The target is a nuclear transport factor 2 family protein from Actinomycetes.

Target sequence: MSYADLIHRFIDAINDTDAVRRRATIEEILTPDCTYTDPEIAVEGHDALDRAFAALQQRIPPGFRFGLTAPVDAHHHQARFFWRFGDPEAGTPAATGSDVAVFADGRIRHLYAFFDAANS

Starting nanobody, numbered sequentially like the target rather than by an antibody scheme: QVQLQESGGGLVQPGGSLRLSCAASGFTINIRNMYWVRQAPEKGLEWVSTIEISSGATYYKDSVKGRFTVSRDNAKNTLYLQMNSLKPEDAAQYYCAAVETRGLRITLYRGQGTQVTVSS

In silico complex, binder last:
């Protein structure tokens, strides 16, 4: 599974409302010691990440989802990707941002997420 | 404390018109994108319309384009949805909403909704 495939599977997992399928994907694509860090949270391991995704799904409007906005940019053992969050039909996203991912053992080990500022 | 209160729903015949209002408190409506969403019996929430924070640009679900108009009155801190040429499939509980994004901790603000009924 390529690094780009891992990132696409990660986006599928964050959007997945099926708790069993989401957890299986997380365990397959992320290392047991994985970390995720954004402006508000920092979590470690499959359990904490799965709980964060579950909480997200309970809080967002139906049909709002993350989507990649450009091809994944990967080299060596890292990748950068850009995303939007919102209803795909709504014309403008509720949020946009980017992540850096670090890979180990054919899986995602670290994710660093940055949310774009709203226009000032 | 963010609060949204919808009003203006009611019973109309097919082809009729209604104007929904959404009074906001705890924030000014021109500092974030505002949404109209709806929920019909046995269906999930459905996005209807968006008004963009800075530009005031408006977006609509294809099935309501040309019939519905979203607008805002910043002096009254109130969002509106003008609904013309109403169809039975437009019958739903209508909500105005705002989305706050700070990372995966995404918050949906909405009110209790207002019911739109279209009798055939």
């Amino acid at each position: 599974m390529s690094y780009a495939d891992l990132i696409h599977r990660f986006i599928d997992a964050i959007n997945d409302t099926d708790a069993v399928r989401r957890r299986a994907t997380i365990e397959e694509i992320l290392t047991p010691d994985c970390t995720y860090t954004d402006p508000e949270i920092a979590v470690e391991g499959h359990d904490a990440l799965d709980r964060a995704f579950a909480a997200l799904q309970q809080r967002i409007p139906p049909g709002f989802r993350f989507g990649l906005t450009a091809p994944v940019d990967a080299h060596h053992h890292q990748a950068r990707f850009f995303w939007r969050f919102g209803d795909p039909e709504a014309g403008t996203p509720a949020a946009t941002g980017s992540d850096v991912a670090v890979f180990a053992d054919g899986r995602i080990r670290h994710l660093y997420a940055f949310f774009d500022a709203a226009n000032s | 404390q963010v609060q949204l209160q919808e009003s203006g729903g009611g019973l109309v015949q097919p082809g009729g018109s209604l104007r929904l209002s959404c009074a906001a408190s705890g924030f000014t409506i021109n500092i974030r994108n505002m949404y109209w969403v709806r929920q019909a019996p046995e269906k999930g929430l459905e996005w209807v319309s968006t008004i963009e924070i800075s530009s005031g640009a408006t977006y609509y679900k294809d099935s309501v384009k040309g019939r519905f108009t979203v607008s805002r009155d910043n002096a009254k801190n109130t969002l509106y949805l003008q609904m013309n040429s109403l169809k039975p499939e437009d019958a739903a509980q209508y909500y105005c909403a705002a989305v706050e994004t700070r990372g995966l901790r995404i918050t949906l603000y909405r009110g209790q909704g207002t019911q739109v009924t279209v009798s055939s």

Every structure and binding outcome described here is a computed prediction, and none was measured in an experiment.

What happens if we make the edit I106L in the binder's CDR3? The mutant is a poorer predicted binder than the starting design. I106 rests against the target's L56, I60 and F85, and its backbone hydrogen-bonds to the target's R59. With leucine, no reliable bound arrangement emerges. Leucine is just as large and similarly hydrophobic but branches farther from the backbone, so shape probably matters here. The start remains the running best.

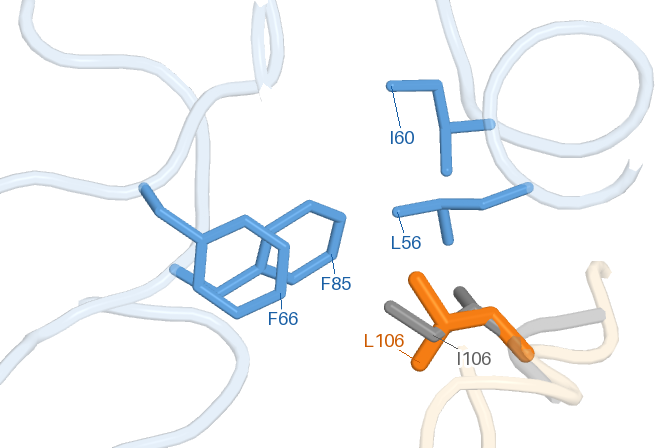
The I106L edit, with the old side chain in gray, the new one in orange, and target residues L56, I60, F66 and F85 in blue. The close-ups each come from a single predicted structure, whose polar contacts are dashed; the text goes by what most predictions agree on, which may be fewer bonds.

How does the binder respond to E52S, in CDR2? Computed binding is essentially unchanged. The glutamate touches and hydrogen-bonds to the target's T92, whereas the shorter serine finds no lasting partner. The binder's L45 also loses contact with the target's P62. Neither interaction seems to contribute much, and the edit is not kept.

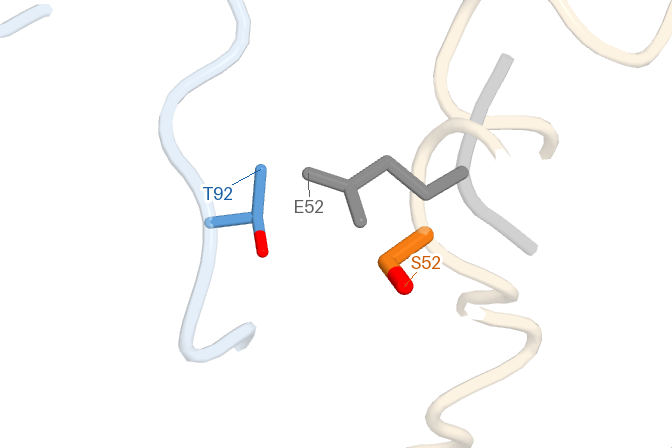
The E52S edit beside target residue T92.

What about G103H, which gives a CDR3 glycine a side chain? It is predicted to weaken binding greatly, so we keep the start. G103 only grazes the target's D38 and F115, yet the histidine mutant cannot be placed on the target with confidence. Glycine fits tight spaces and allows backbone angles that other residues resist, and either property could matter here.

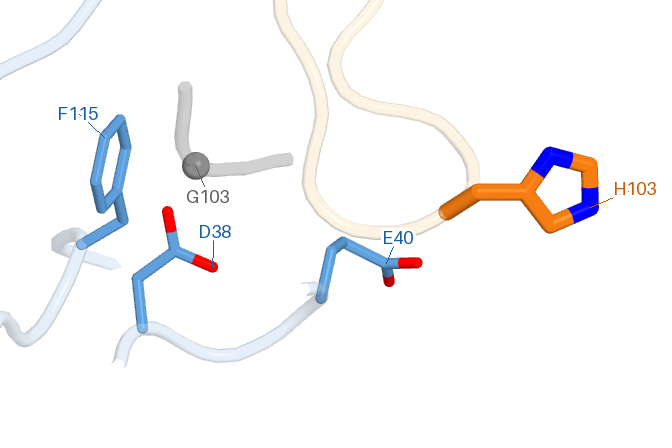
The G103H mutant laid onto the earlier design's pose, near target residues D38, E40 and F115.

Suppose we exchange one positive residue for another in CDR3, with R105K? Predicted binding stays about level. The arginine forms a salt bridge with the target's E40, which the lysine only brushes, and the backbone hydrogen bond from the binder's I106 to the target's R59 disappears. A positive charge near E40 may be enough, even without a close pairing. The running best retains arginine.

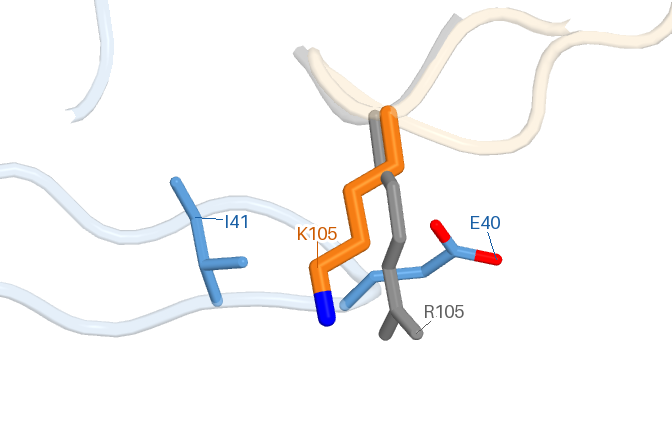
The R105K edit with target residues E40 and I41.

What does V99A, also in CDR3, do? Computed binding goes down sharply, and valine stays. V99 lies against the ring of the target's F64, while the alanine mutant has no dependable pose to inspect. Removing two methyl groups may cost hydrophobic packing, or it may deprive the base of the loop of support.

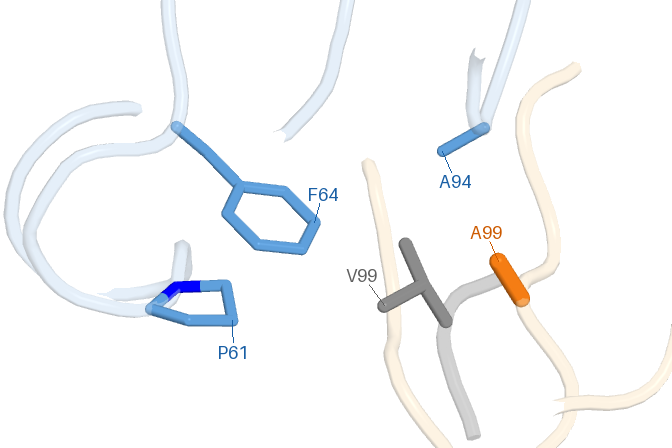
The V99A edit among target residues P61, F64 and A94.

And if we make T101V, a little farther along the loop? This edit is predicted to strengthen binding. T101 sits against the target's F85 and A95, and valine keeps these contacts while adding F115. The two side chains have nearly the same shape, but valine has a methyl in place of the hydroxyl, which probably suits these nonpolar neighbors better. The T101V mutant becomes the running best.

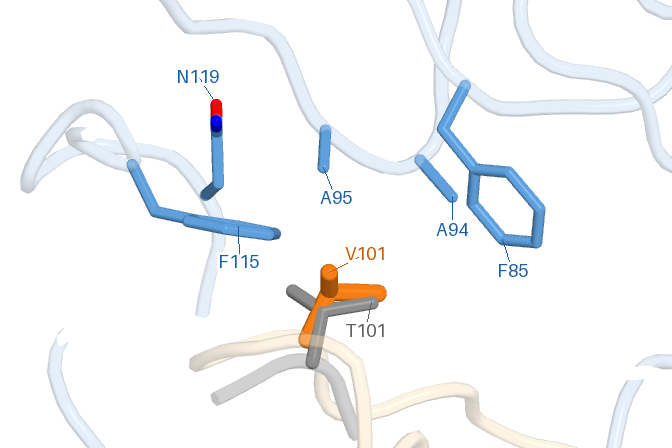
The T101V edit with target residues F85, A94, A95, F115 and N119.

What comes of L108F, toward the end of CDR3? The mutant is a far better predicted binder. Leucine merely skims the target's R59 and P61, whereas phenylalanine settles against P61. Aromatic faces pair well with proline rings, a plausible source of the gain. Elsewhere, the binder's R105 gives up contact with the target's I41 and forms the salt bridge to E40 seen in the start, which may also help. We carry L108F forward with T101V.

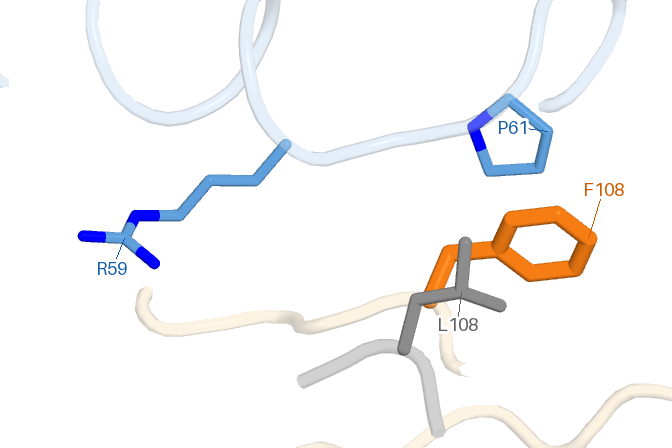
The L108F edit next to target residues R59 and P61.

Does S54D, which adds a negative charge to CDR2, make a difference? Computed binding hardly moves. Serine and aspartate alike make only glancing contact with the target's N119, so the new carboxylate appears to find nothing that holds or repels it. The running best keeps S54.

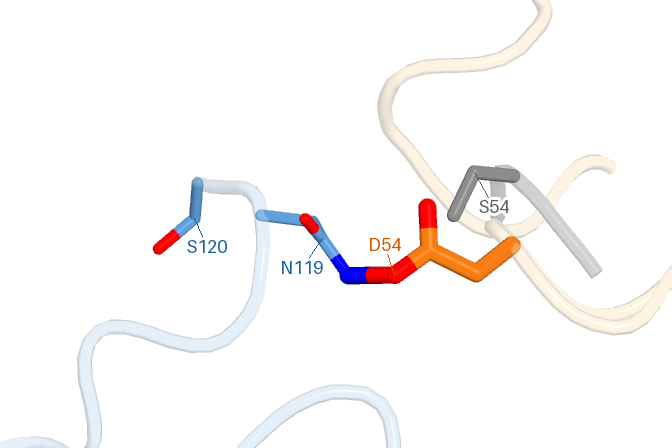
The S54D edit near target residues N119 and S120.

How does T50N, in the same CDR, fare? It is predicted to weaken binding and is dropped. Threonine lightly touches the target's A90 and T92, and asparagine makes a hydrogen bond to T92. However, the binder's E52 loses its own bond to T92, and its V99 parts from the target's F64, while the backbones of its L104 and I106 gain bonds to the target's R59. These mixed changes offer no clear cause, but they show that a new hydrogen bond need not improve a design.

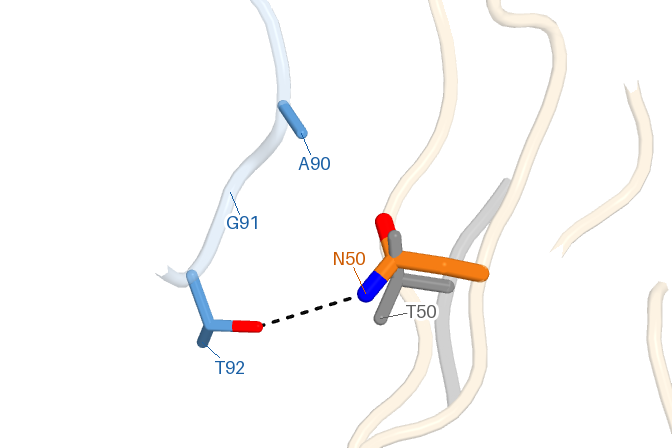
The T50N edit with target residues A90, G91 and T92.

What should we expect from Y59S in CDR2? The mutant is a poorer predicted binder than the running best. The tyrosine lies across G91 and T92 in a target loop, and serine scarcely reaches G91. Glycine leaves its backbone open to a flat ring, so losing that cover is a likely explanation. Y59 stays.

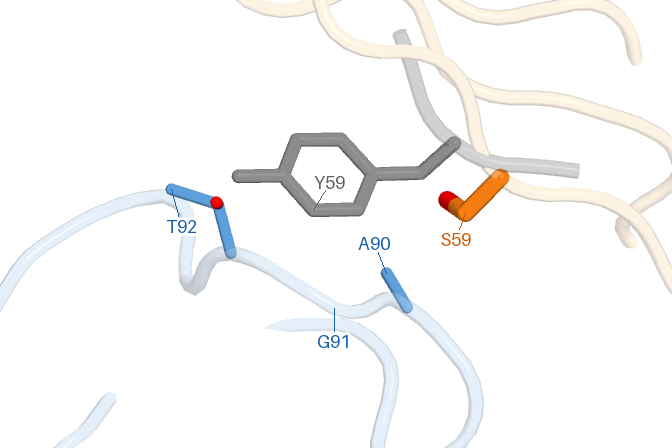
The Y59S edit beside target residues A90, G91 and T92.

Back in CDR3, where does I106Y take us? Computed binding goes down steeply, and the edit is discarded. Isoleucine nestles among the target's L56, I60 and F85, but with tyrosine the binder's position becomes uncertain. A large ring with a polar tip may not fit this hydrophobic patch. Since leucine also fared worse, the site seems to prefer isoleucine's particular shape.

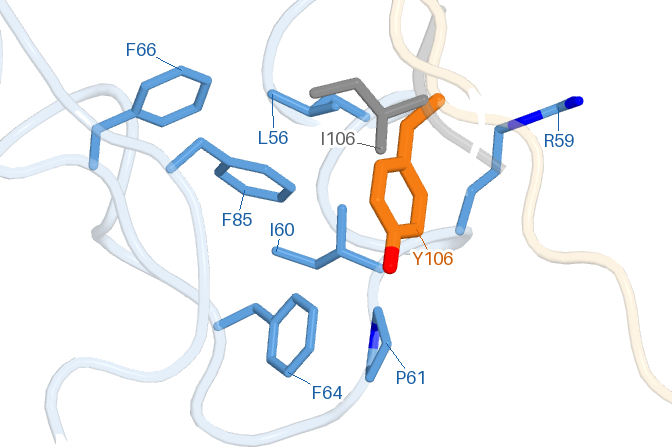
The I106Y edit amid target residues L56, R59, I60, P61, F64, F66 and F85.

What if we remove only the hydroxyl from the binder's Y59, with Y59F? Predicted binding is about the same. Phenylalanine covers the target's G91 and T92 just as tyrosine does. Set beside the serine mutant, this suggests that the ring does the work and the hydroxyl is dispensable. The running best keeps its tyrosine.

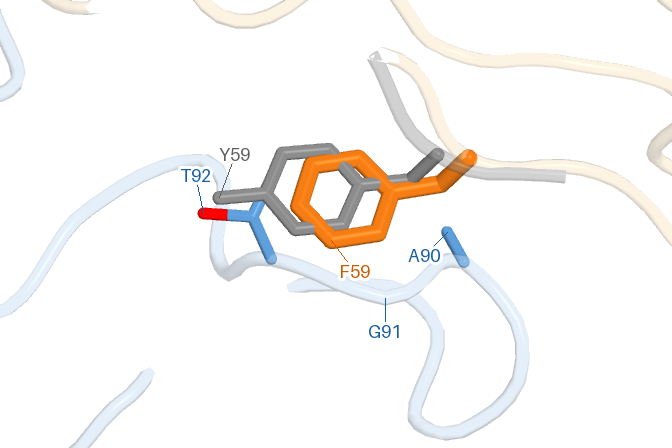
The Y59F edit with target residues A90, G91 and T92.

How does a branched side chain do there, in Y59T? Computed binding goes down, so the edit is left behind. Threonine makes only faint contact with the target's G91 and T92, where tyrosine packs, and the binder's V99 loses touch with the target's F64. Both small hydroxyl-bearing residues fall short while phenylalanine holds level, which supports a preference for a broad aromatic face.

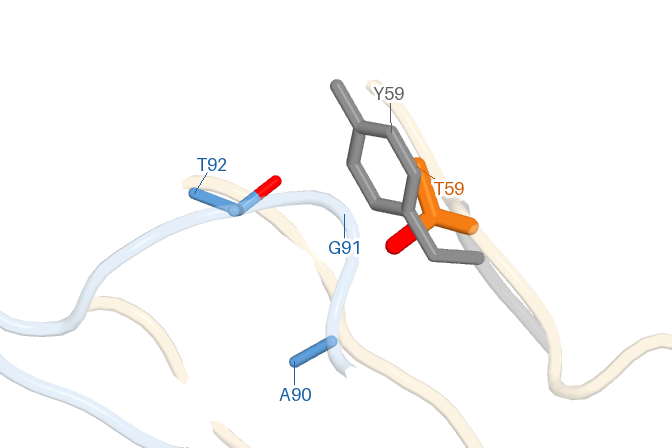
The Y59T edit alongside target residues A90, G91 and T92.

What is the effect of G103L, which puts a hydrophobic side chain in the middle of CDR3? It yields a much poorer predicted binder, and glycine stays. G103 sits just within reach of the target's D38, P39, E40 and F115, and the leucine mutant has no trustworthy pose. Histidine and leucine differ chemically but fare alike, pointing to crowding or backbone strain.

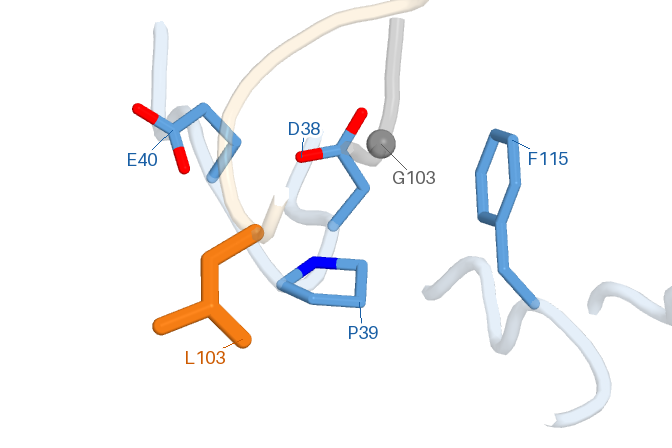
The G103L mutant laid onto the earlier design's pose, with target residues D38, P39, E40 and F115.

Suppose we reverse a charge in CDR2, with E52R? The edit is predicted to strengthen binding greatly. Glutamate hydrogen-bonds to the target's T92, whereas arginine bonds to the backbone of A118, near the end of the target chain. The binder's R32 now also lies against A118 and bonds to the backbone of the target's D116. Its W47 gains contact with the target's G91, although its V99 leaves F64.

Arginine is long and can donate hydrogen bonds to backbone carbonyls, which a charged glutamate cannot. Because removing the negative charge with serine changed little, albeit in the starting design, the gain probably comes from what arginine adds. E52R joins T101V and L108F in the running best.

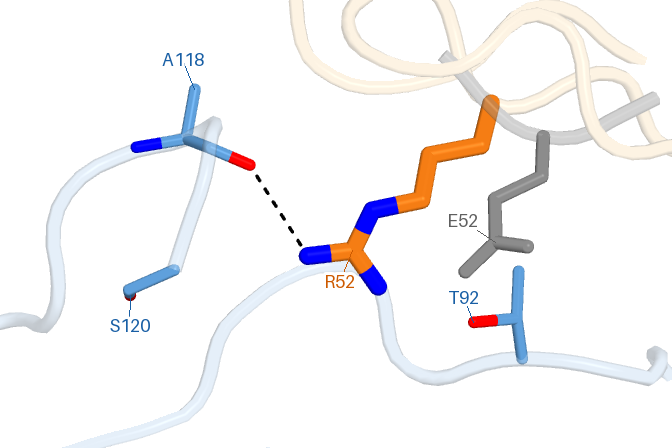
The E52R edit with target residues T92, A118 and S120.

What follows from T50W, nearby in CDR2? Computed binding drops a long way, and we keep threonine. In the running best, T50 hydrogen-bonds to the backbone of the target's A90. With tryptophan, the complex cannot be modelled convincingly, perhaps because the indole crowds that target loop. Together with the asparagine mutant, this suggests that compact threonine suits the space available.

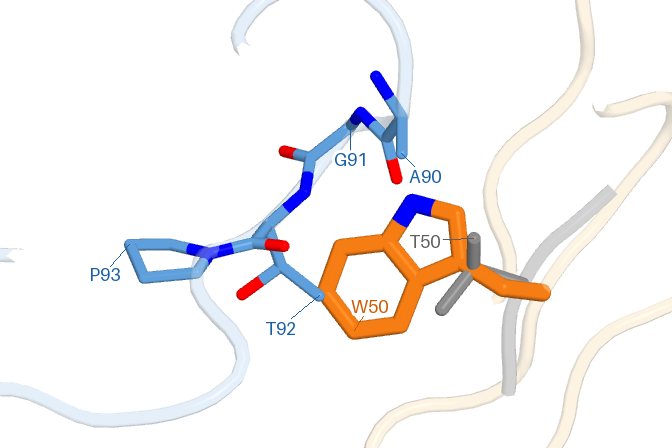
The T50W mutant laid onto the earlier design's pose, beside target residues A90, G91, T92 and P93.

How does R105L, which makes a charged CDR3 position nonpolar, turn out? It is predicted to weaken binding severely and is not kept. Leucine lies against the target's E40 and I41 but cannot replace arginine's salt bridge to E40. The binder's S54 and F108 also lose their packing against the target's A118 and I60, respectively. Since lysine was tolerated earlier, positive charge is the likeliest requirement.

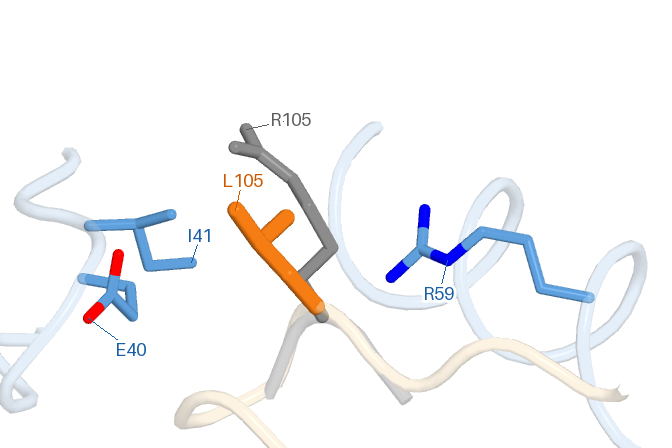
The R105L edit with target residues E40, I41 and R59.

What does an acidic side chain do in CDR3, with G103D? The mutant is a far poorer predicted binder, and the running best stands. Glycine's light contacts with the target's D38, P39, E40 and F115 give way to an unresolved binding position. Repulsion from D38 and E40 could contribute, but histidine and leucine also fare very poorly, so the simpler inference is that this position needs glycine's small size or flexibility.

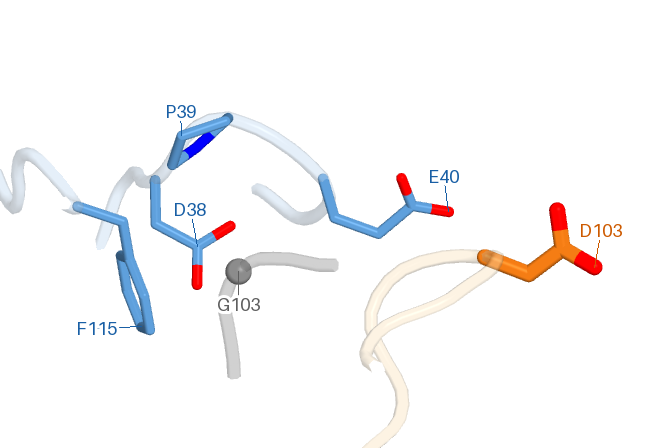
The G103D mutant laid onto the earlier design's pose, near target residues D38, P39, E40 and F115.

The best design overall carries E52R, T101V and L108F, and it is a far better predicted binder than the start, with a confidently modelled interface.

Final sequence: QVQLQESGGGLVQPGGSLRLSCAASGFTINIRNMYWVRQAPEKGLEWVSTIRISSGATYYKDSVKGRFTVSRDNAKNTLYLQMNSLKPEDAAQYYCAAVEVRGLRITFYRGQGTQVTVSS

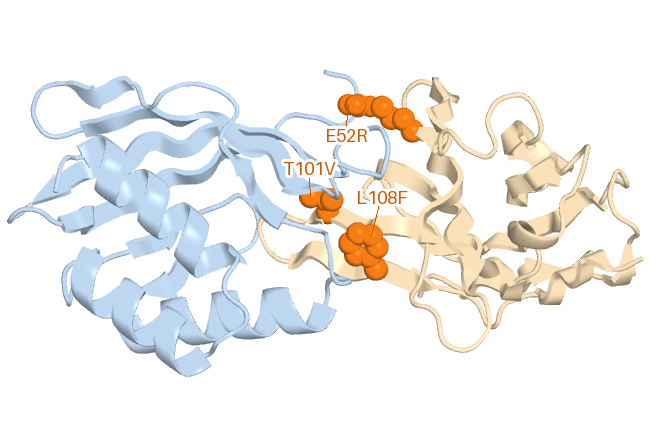
The whole final complex, with the target in pale blue, the binder in pale orange, and the side chains changed by E52R, T101V and L108F as orange spheres.

So what does this target want from a binder? The predictions favor a CDR3 with well-fitted hydrophobic side chains. The binder's V101 meets the target's A95 and F115, its I106 meets L56, I60 and F85, and its aromatic F108 covers I60, P61 and F64. Valine is preferred to alanine at binder position 99, which ends up against the target's A94. The binder's L104, never edited here, also looks central, lying among the target's Y36, I41, F53, L56 and F66. Beside this nonpolar surface, the target's E40 pairs with the binder's R102 and R105, and a positive charge is favored at 105.

Outside CDR3, the predictions favor an aromatic ring at binder position 59 over the target's G91 and T92, along with hydrogen-bond donors that reach the target's backbone: threonine at 50 for A90 and arginine at 52 for A118, accompanied by the binder's R32, N33 and S54. They argue against replacing the binder's G103, reshaping I106, shrinking V99, putting asparagine or tryptophan at 50, removing the ring at 59, or giving up the charge at 105.